Mutational analysis of a minibinder against Cas2

The target was the CRISPR-associated endoribonuclease Cas2 from Acidianus.

Target sequence: MIYVVVYDITDNLVRGRVADFLRSKGLKRIQYSVFSGELSSSQLKDVESGLWMITRRKKKLDLGERLSILIFPLTNNQFDQRIFIGLGKENGGEGEEILW

Starting binder sequence: MRLFARPVTDEDGKEYYILVVQNRDENGKEATYLLIFSSEDPMNPEVFKFNGELDFDVEELKKLKSPEEYIEYFKRLAQ

Co-folded model of the target and the binder:
């Protein structure tokens, strides 16, 4: 199934590791913060797990920092199965806004 | 990051997935991206970049029925 990965990461080191990791998993960079590609169920699980490992060391955000990664299938029936990885959405400030 | 995503079927029955992403570009500036994925070649979407966080209306976007209407909407909004 084709997935899209969109991220918003201000930390240059984390952002570079995320981009390198997604590329290593066979995803194609569509634009600066958007990757896409075909992933099996096991490959999707590997991608999610790897992104968690890369981002877990960032335990808090400084003022103005962002850390969010969204993974969703490129189908109209499965967008509700999207995966969010990040900080800041839960406490009423800056965060992911998704409109569909 | 703001994201709008919606499937669209045009009058010819061709299927697309519209993705609008408002995020920072490689220079740290706000940008609005319109990505149009076709079911015929989904790995090669059309990509349009507009400078700034364009103030689009979600209810108006939901009324658009084709990739061309999305392109025109954002081009006018960016003028």
């Amino acid at each position: 199934m084709i997935y899209v990965v969109v991220y918003d990461i201000t930390d240059n080191l984390v952002r570079g590791r995320v981009a390198d990791f997604l590329r290593s998993k066979g995803l194609k960079r569509i634009q600066y913060s958007v990757f896409s590609g075909e992933l099996s169920s096991s490959q999707l699980k590997d991608v999610e797990s790897g992104l968690w490992m890369i981002t877990r060391r960032k335990k808090k955000l400084d003022l103005g920092e962002r850390l969010s990664i969204l993974i969703f299938p490129l189908t109209n029936n499965q967008f509700d199965q999207r995966i969010f990885i990040g900080l800041g959405k839960e406490n009423g400030g800056e965060g992911e806004e998704i409109l569909w | 990051m703001r994201l709008f995503a919606r499937p669209v079927t045009d009058e010819d029955g061709k299927e697309y997935y519209i993705l609008v992403v408002q995020n920072r570009d490689e220079n740290g500036k706000e940008a609005t991206y319109l990505l149009i994925f076709s079911s015929e070649d989904p790995m090669n979407p059309e990509v349009f970049k507009f400078n700034g966080e364009l103030d689009f209306d979600v209810e108006e976007l939901k009324k658009l029925k084709s990739p061309e209407e999305y392109i025109e909407y954002f081009k006018r909004l960016a003028q």

All structures and binding effects described here came from computation rather than measurement.

Mutant 1. With p.Val8Ile and p.Met43Leu together, predicted binding was stronger than the starting design's. Binder position 8, in the first strand, made no lasting target contact either way. Loop residue Leu43 still lay against target Ile2 and Gly37 but lost a backbone hydrogen bond to target Lys28, while binder Leu3 reached target Val6. Neither mutation could be credited alone, and both were carried forward.

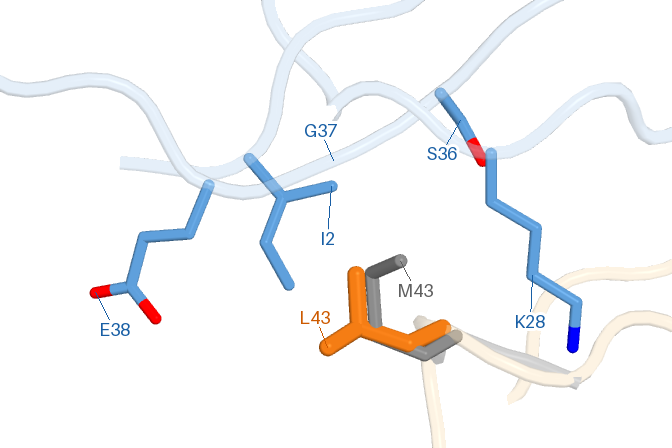
The p.Met43Leu site near target Ile2, Lys28 and Gly37, with the old side chain gray, the new one orange and target residues blue. Here and below, any dashes link polar atoms that lie close in one sampled model; some don't hold up in repeat predictions, and the text doesn't count them.

Mutant 2. The effect of p.Tyr17Arg on predicted target engagement was a large reduction, and no reliable complex emerged. In the binder's second strand, Tyr17 had rested against target Phe72, Leu74 and Trp100. That hydrophobic patch probably accommodated a charge poorly.

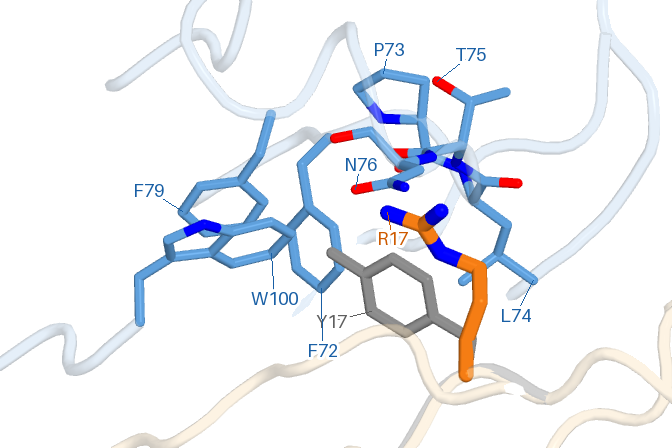
The p.Tyr17Arg variant laid onto the earlier pose, near target Phe72, Leu74 and Trp100.

Mutant 3. The mutation p.Leu19Asn seemed to diminish predicted affinity sharply, leaving the binder's placement uncertain. Leu19, on the same strand, had touched target Phe72. A polar amide there would likely shed water without finding hydrogen-bond partners.

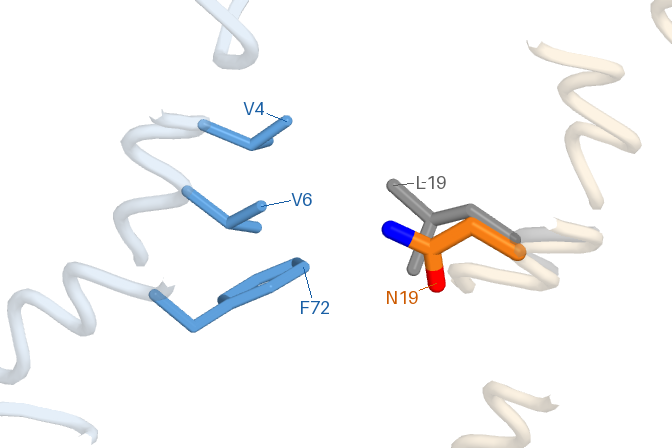
The p.Leu19Asn variant laid onto the earlier pose, near target Val4, Val6 and Phe72.

Mutant 4. Introducing p.Leu3Glu rendered the binder far less potent in the model, with no dependable binding mode. Binder Leu3 had contacted target Val6 while its backbone paired with target Glu97 and Leu99. Burying a carboxylate beside this strand pairing was presumably costly.

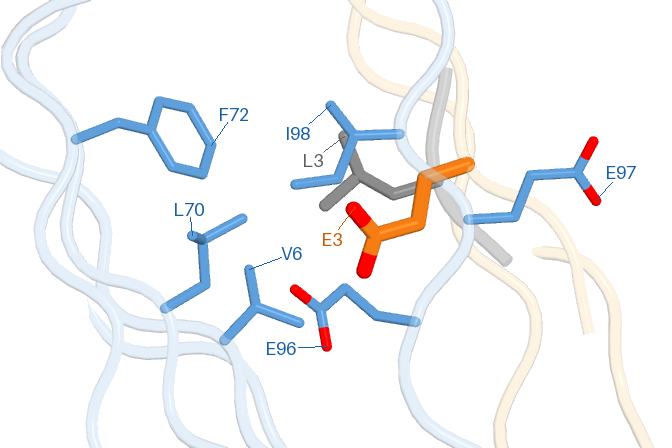
The p.Leu3Glu variant laid onto the earlier pose, near target Val6, Phe72 and Glu97.

Mutant 5. For the p.Phe37Gln variant, expected binding was far weaker than the running best's, and the complex could not be modelled reliably. Phe37, in the binder's third strand, had covered target Val4 and Leu74. Glutamine probably lacked the nonpolar surface to replace it.

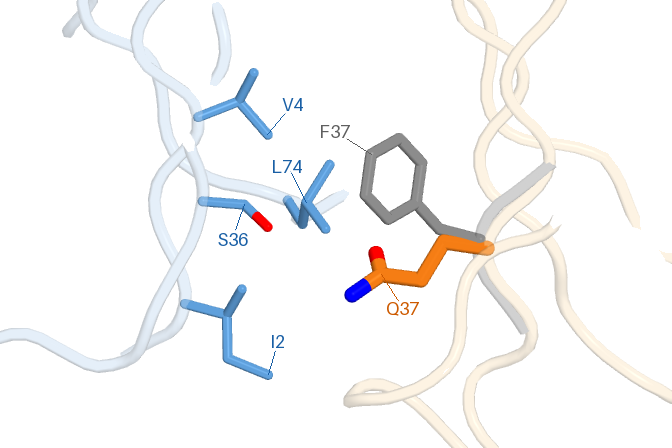
The p.Phe37Gln variant laid onto the earlier pose, near target Val4 and Leu74.

Mutant 6. The joint effect of p.Asn23Gly and p.Arg24Lys, in the second strand, was reduced predicted engagement. Asn23 had hydrogen-bonded to target Ser33 and the Tyr7 backbone and leaned on target Asp8; glycine merely grazed Asp8. Lys24 stayed near target Arg66, touched target Thr10 and made a backbone hydrogen bond to Ser33. A new salt bridge from binder Glu30 to Arg66 apparently did not compensate.

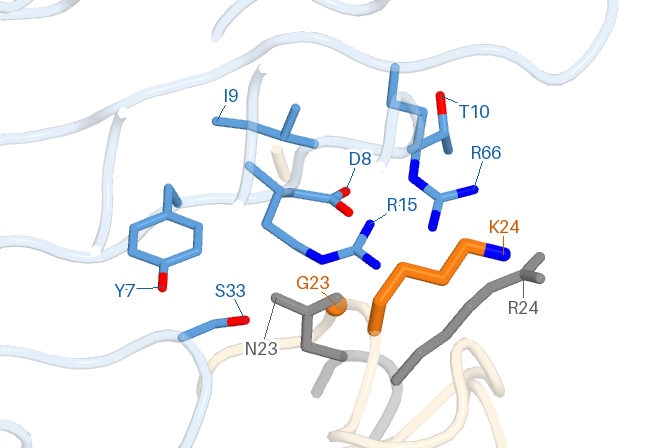
The p.Asn23Gly and p.Arg24Lys sites near target Tyr7, Asp8, Thr10, Ser33 and Arg66.

Mutant 7. The mutation p.Val47Lys appeared to lower predicted affinity greatly, and no trustworthy arrangement was found. Val47, in the binder's fourth strand, had only brushed target Ile30, so lost contact explained little. A long, charged side chain may have fitted poorly there.

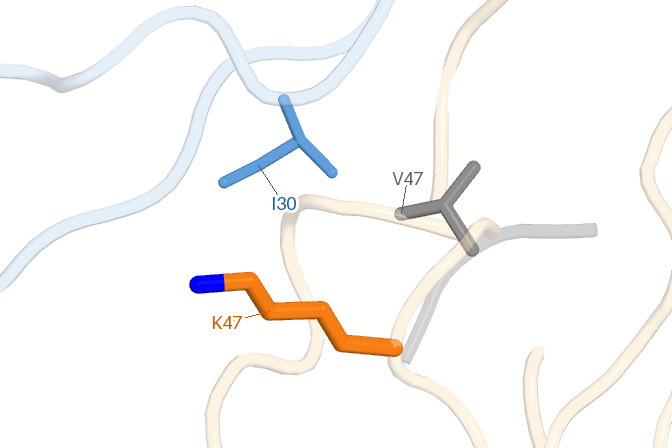
The p.Val47Lys variant laid onto the earlier pose, near target Ile30.

Mutant 8. Together, p.Glu26Gln and p.Phe37Ser made the binder much less potent in prediction, with its position unresolved. Loop residue Glu26 had lain against target Tyr32, and Phe37 against target Val4 and Leu74. Given mutant 5, losing the ring could have sufficed, but the effect of p.Glu26Gln remained unknown.

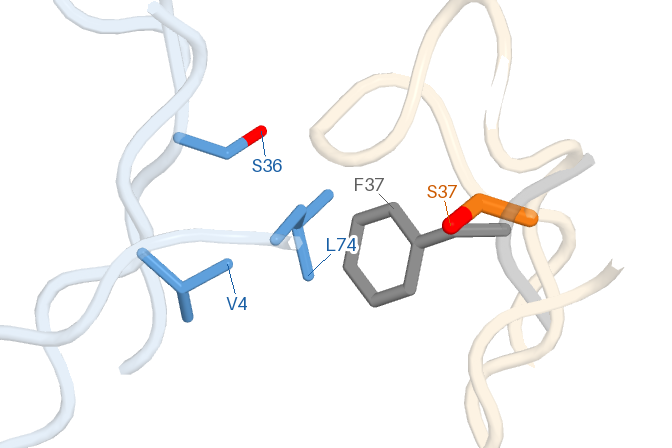
The p.Phe37Ser site laid onto the earlier pose, near target Val4 and Leu74.

Mutant 9. For p.Asn23Asp, expected binding was weaker than the running best's. Binder Asp23 hydrogen-bonded to target Ser33 and its backbone but gave up the contacts with target Tyr7 and Asp8. Unlike asparagine, a charged aspartate cannot donate a side-chain hydrogen bond, and Asp8 may also have repelled it.

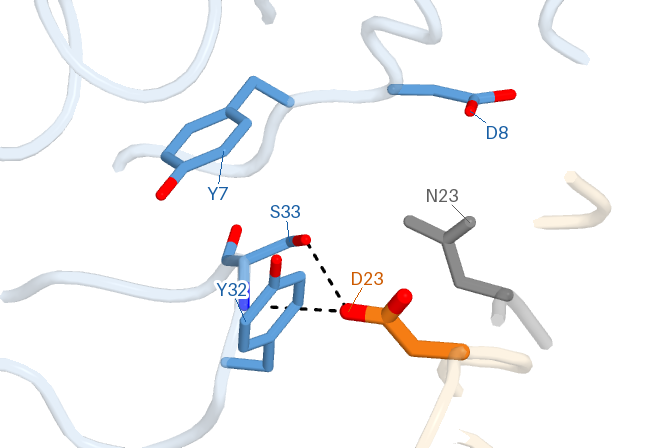
The p.Asn23Asp site near target Tyr7, Asp8 and Ser33.

Mutant 10. On its own, p.Arg24Lys reduced predicted engagement. Binder Arg24 had lain against target Arg66 despite their shared charge, whereas lysine only skimmed target Tyr32. Flat guanidinium groups can stack, which may have favored arginine. This mutation could therefore have contributed to the decline in mutant 6.

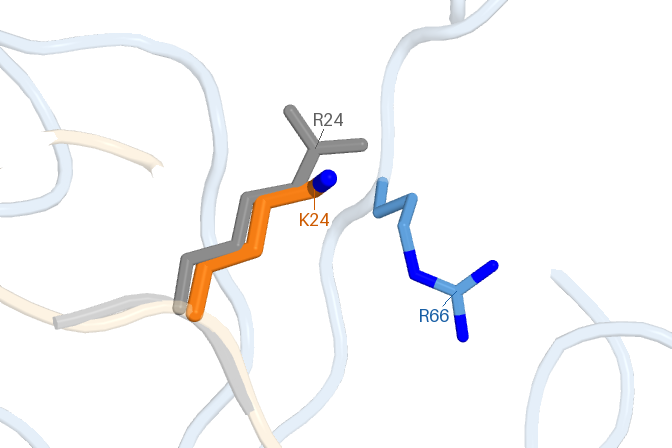
The p.Arg24Lys site near target Arg66.

Mutant 11. The mutation p.Leu19Lys seemed to cut predicted affinity severely, yielding no credible complex. Like asparagine before it, lysine put a polar group where leucine had met target Phe72. Both results suggested that this binder position needed a hydrophobic side chain.

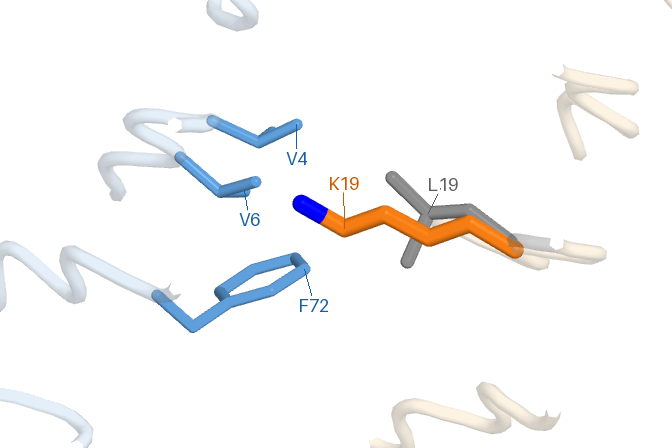
The p.Leu19Lys variant laid onto the earlier pose, near target Val4, Val6 and Phe72.

Mutant 12. Introducing p.Tyr17Phe rendered the binder far more potent in the model. The ring stayed against target Phe72 and Leu74 and exchanged target Trp100 for Phe79. Binder Phe4 now met Trp100, Ala5 moved from Phe79 to Phe72, and Pro7 reached Phe79, although Met1 lost some contacts. Removing the hydroxyl probably let the ring settle into this nonpolar patch. This mutant became the running best.

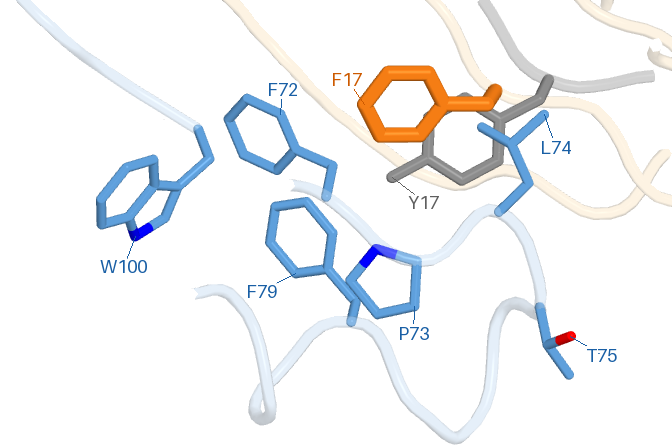
The p.Tyr17Phe site near target Phe72, Leu74, Phe79 and Trp100.

Mutant 13. For the p.Pro7Arg variant, expected binding fell far below the running best's. Pro7, in the first strand, had nestled against target Asn76 and Phe79; arginine hardly reached target Asn76 and Asn77. Binder Ile8 and Glu15 also lost their contacts with Asn76, suggesting that the compact, rigid proline had positioned its neighbors.

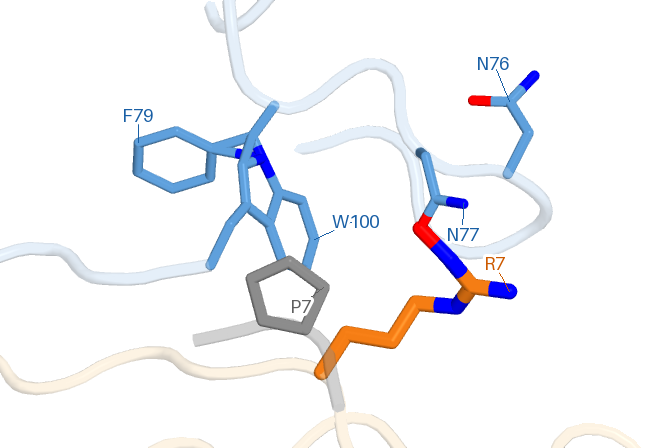
The p.Pro7Arg site near target Asn76, Asn77 and Phe79.

Mutant 14. With p.Leu35Met, predicted engagement was comparable to the running best's. Either side chain at this third-strand position lay against target Ile30 and Val34, consistent with their similar size and hydrophobicity. Leucine was retained.

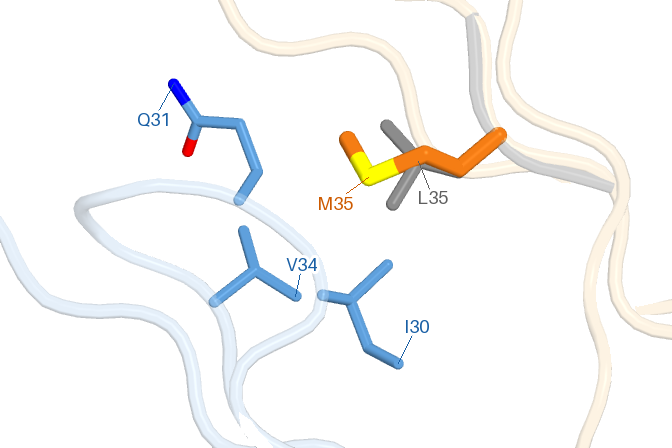
The p.Leu35Met site near target Ile30, Gln31 and Val34.

Mutant 15. The mutation p.Tyr33Glu seemed to enhance predicted affinity. Glutamate, in the third strand, touched target Gln31 just as tyrosine had. Binder Met1 regained a backbone hydrogen bond to target Asp8 and met target Ile98, and binder Ala5 recovered target Phe79, but binder Asn23 lost hydrogen bonds to target Gln31 and Ser33. These mixed changes did not clearly explain the gain. The mutation was carried forward.

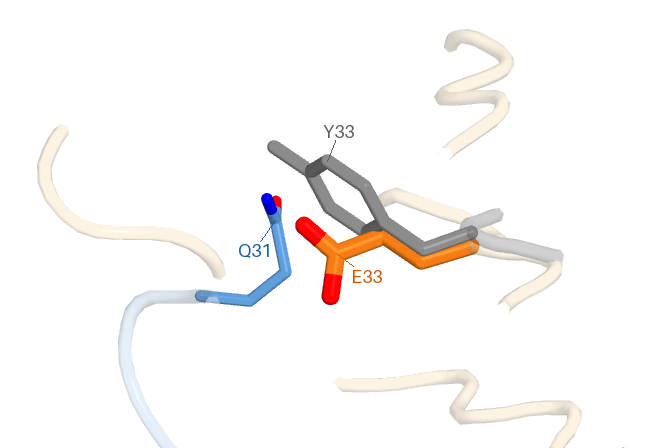
The p.Tyr33Glu site near target Gln31.

Mutant 16. Combining p.Phe37Met and p.Val47Glu left the binder far less potent in prediction. Met37 still reached target Val4 and Leu74 and added Ile30, while Glu47 largely lost valine's contact with target Gln31. Binder contacts with target Asn76 and Phe79 also dwindled. Either the missing ring or the new charge could have been responsible.

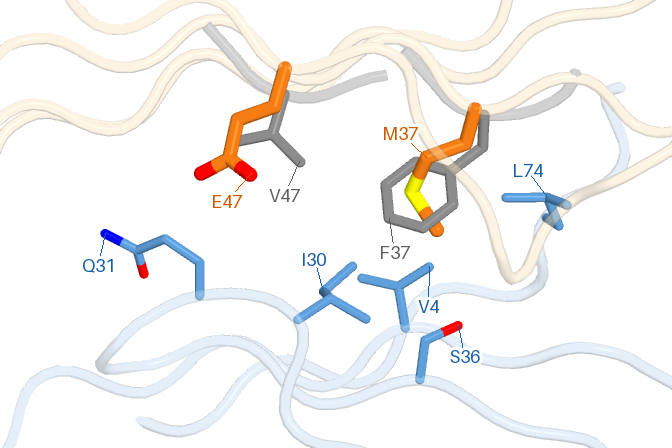
The p.Phe37Met and p.Val47Glu sites near target Val4, Ile30, Gln31 and Leu74.

Mutant 17. For p.Glu15Thr, expected binding was weaker than the running best's. Glu15, in the second strand, had rested against target Asn76, whereas threonine held no lasting contact, probably because it was too short. Binder Met1 also lost target Ile98.

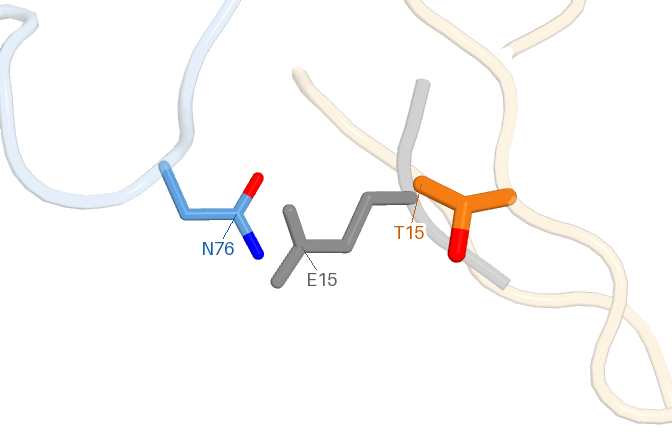
The p.Glu15Thr site near target Asn76.

Mutant 18. The combined effect of p.Ala5Lys and p.Asn23Asp was greatly reduced predicted engagement. In the first strand, Lys5 preserved backbone pairing with target Leu99 and contact with Phe72 but lost Phe79. Asp23 replaced a hydrogen bond to target Asp8 with a close approach of like charges. The aspartate had cost less in an earlier design, hinting that lysine added to the penalty, though it was never tested alone.

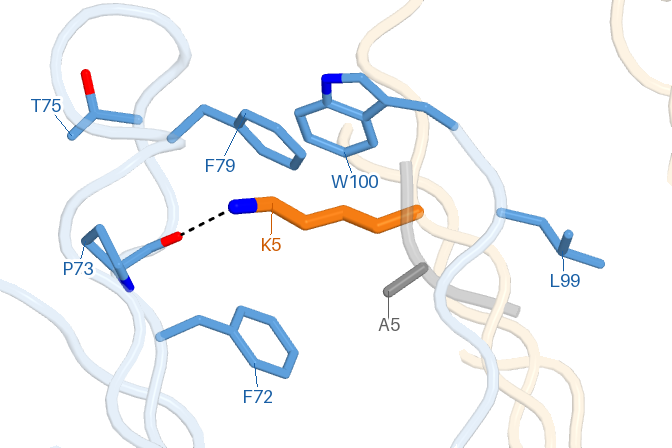
The p.Ala5Lys site near target Phe72, Phe79 and Leu99.

Mutant 19. The pair p.Val58Ala and p.Lys62Leu, in the binder's helix, appeared to diminish predicted affinity greatly. Alanine scarcely reached target Leu99, which valine had covered, and leucine lost lysine's glancing contact with target Trp100. Binder Met1 and Phe4 also lost contacts with this end of the target. The helix may have buttressed the strand pairing, but the two mutations could not be separated.

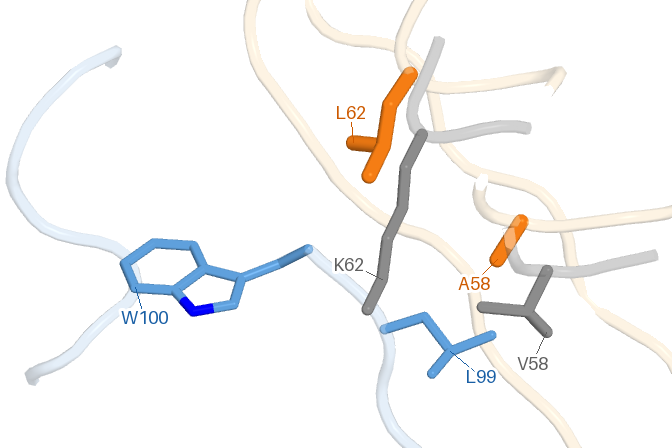
The p.Val58Ala and p.Lys62Leu sites near target Leu99 and Trp100.

The best design overall was mutant 15, carrying p.Val8Ile, p.Tyr17Phe, p.Tyr33Glu and p.Met43Leu. Its interface was modelled with confidence, and it was predicted to bind far better than the starting design.

Final binder sequence: MRLFARPITDEDGKEYFILVVQNRDENGKEATELLIFSSEDPLNPEVFKFNGELDFDVEELKKLKSPEEYIEYFKRLAQ

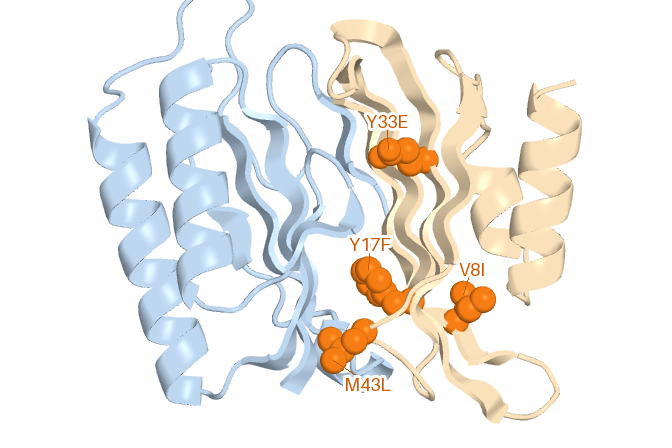
The final complex, with the target pale blue, the binder pale orange and side chains that differ from the start as orange spheres.

Overall, the predictions favored a binder whose first strand paired with target Gly95, Glu97 and Leu99, with a salt bridge from binder Arg2 to Glu97. They favored nonpolar side chains over the target's hydrophobic face: Leu3 and Leu19 at target Val6, Phe37 at Val4 and Leu74, and especially Phe17, without a hydroxyl, at Phe72, Leu74 and Phe79. Compact Pro7 suited target Phe79, as Ala5 probably did, and binder Val58 covered Leu99. Position 35 accepted leucine or methionine.

Among polar binder residues, the predictions preferred Glu15 by target Asn76, neutral Asn23 by Asp8, Glu33 by Gln31, and arginine over lysine at position 24. They disfavored the charged or polar replacements tried at binder positions 3, 7, 17, 19, 37 and 47, and a negative charge facing target Asp8.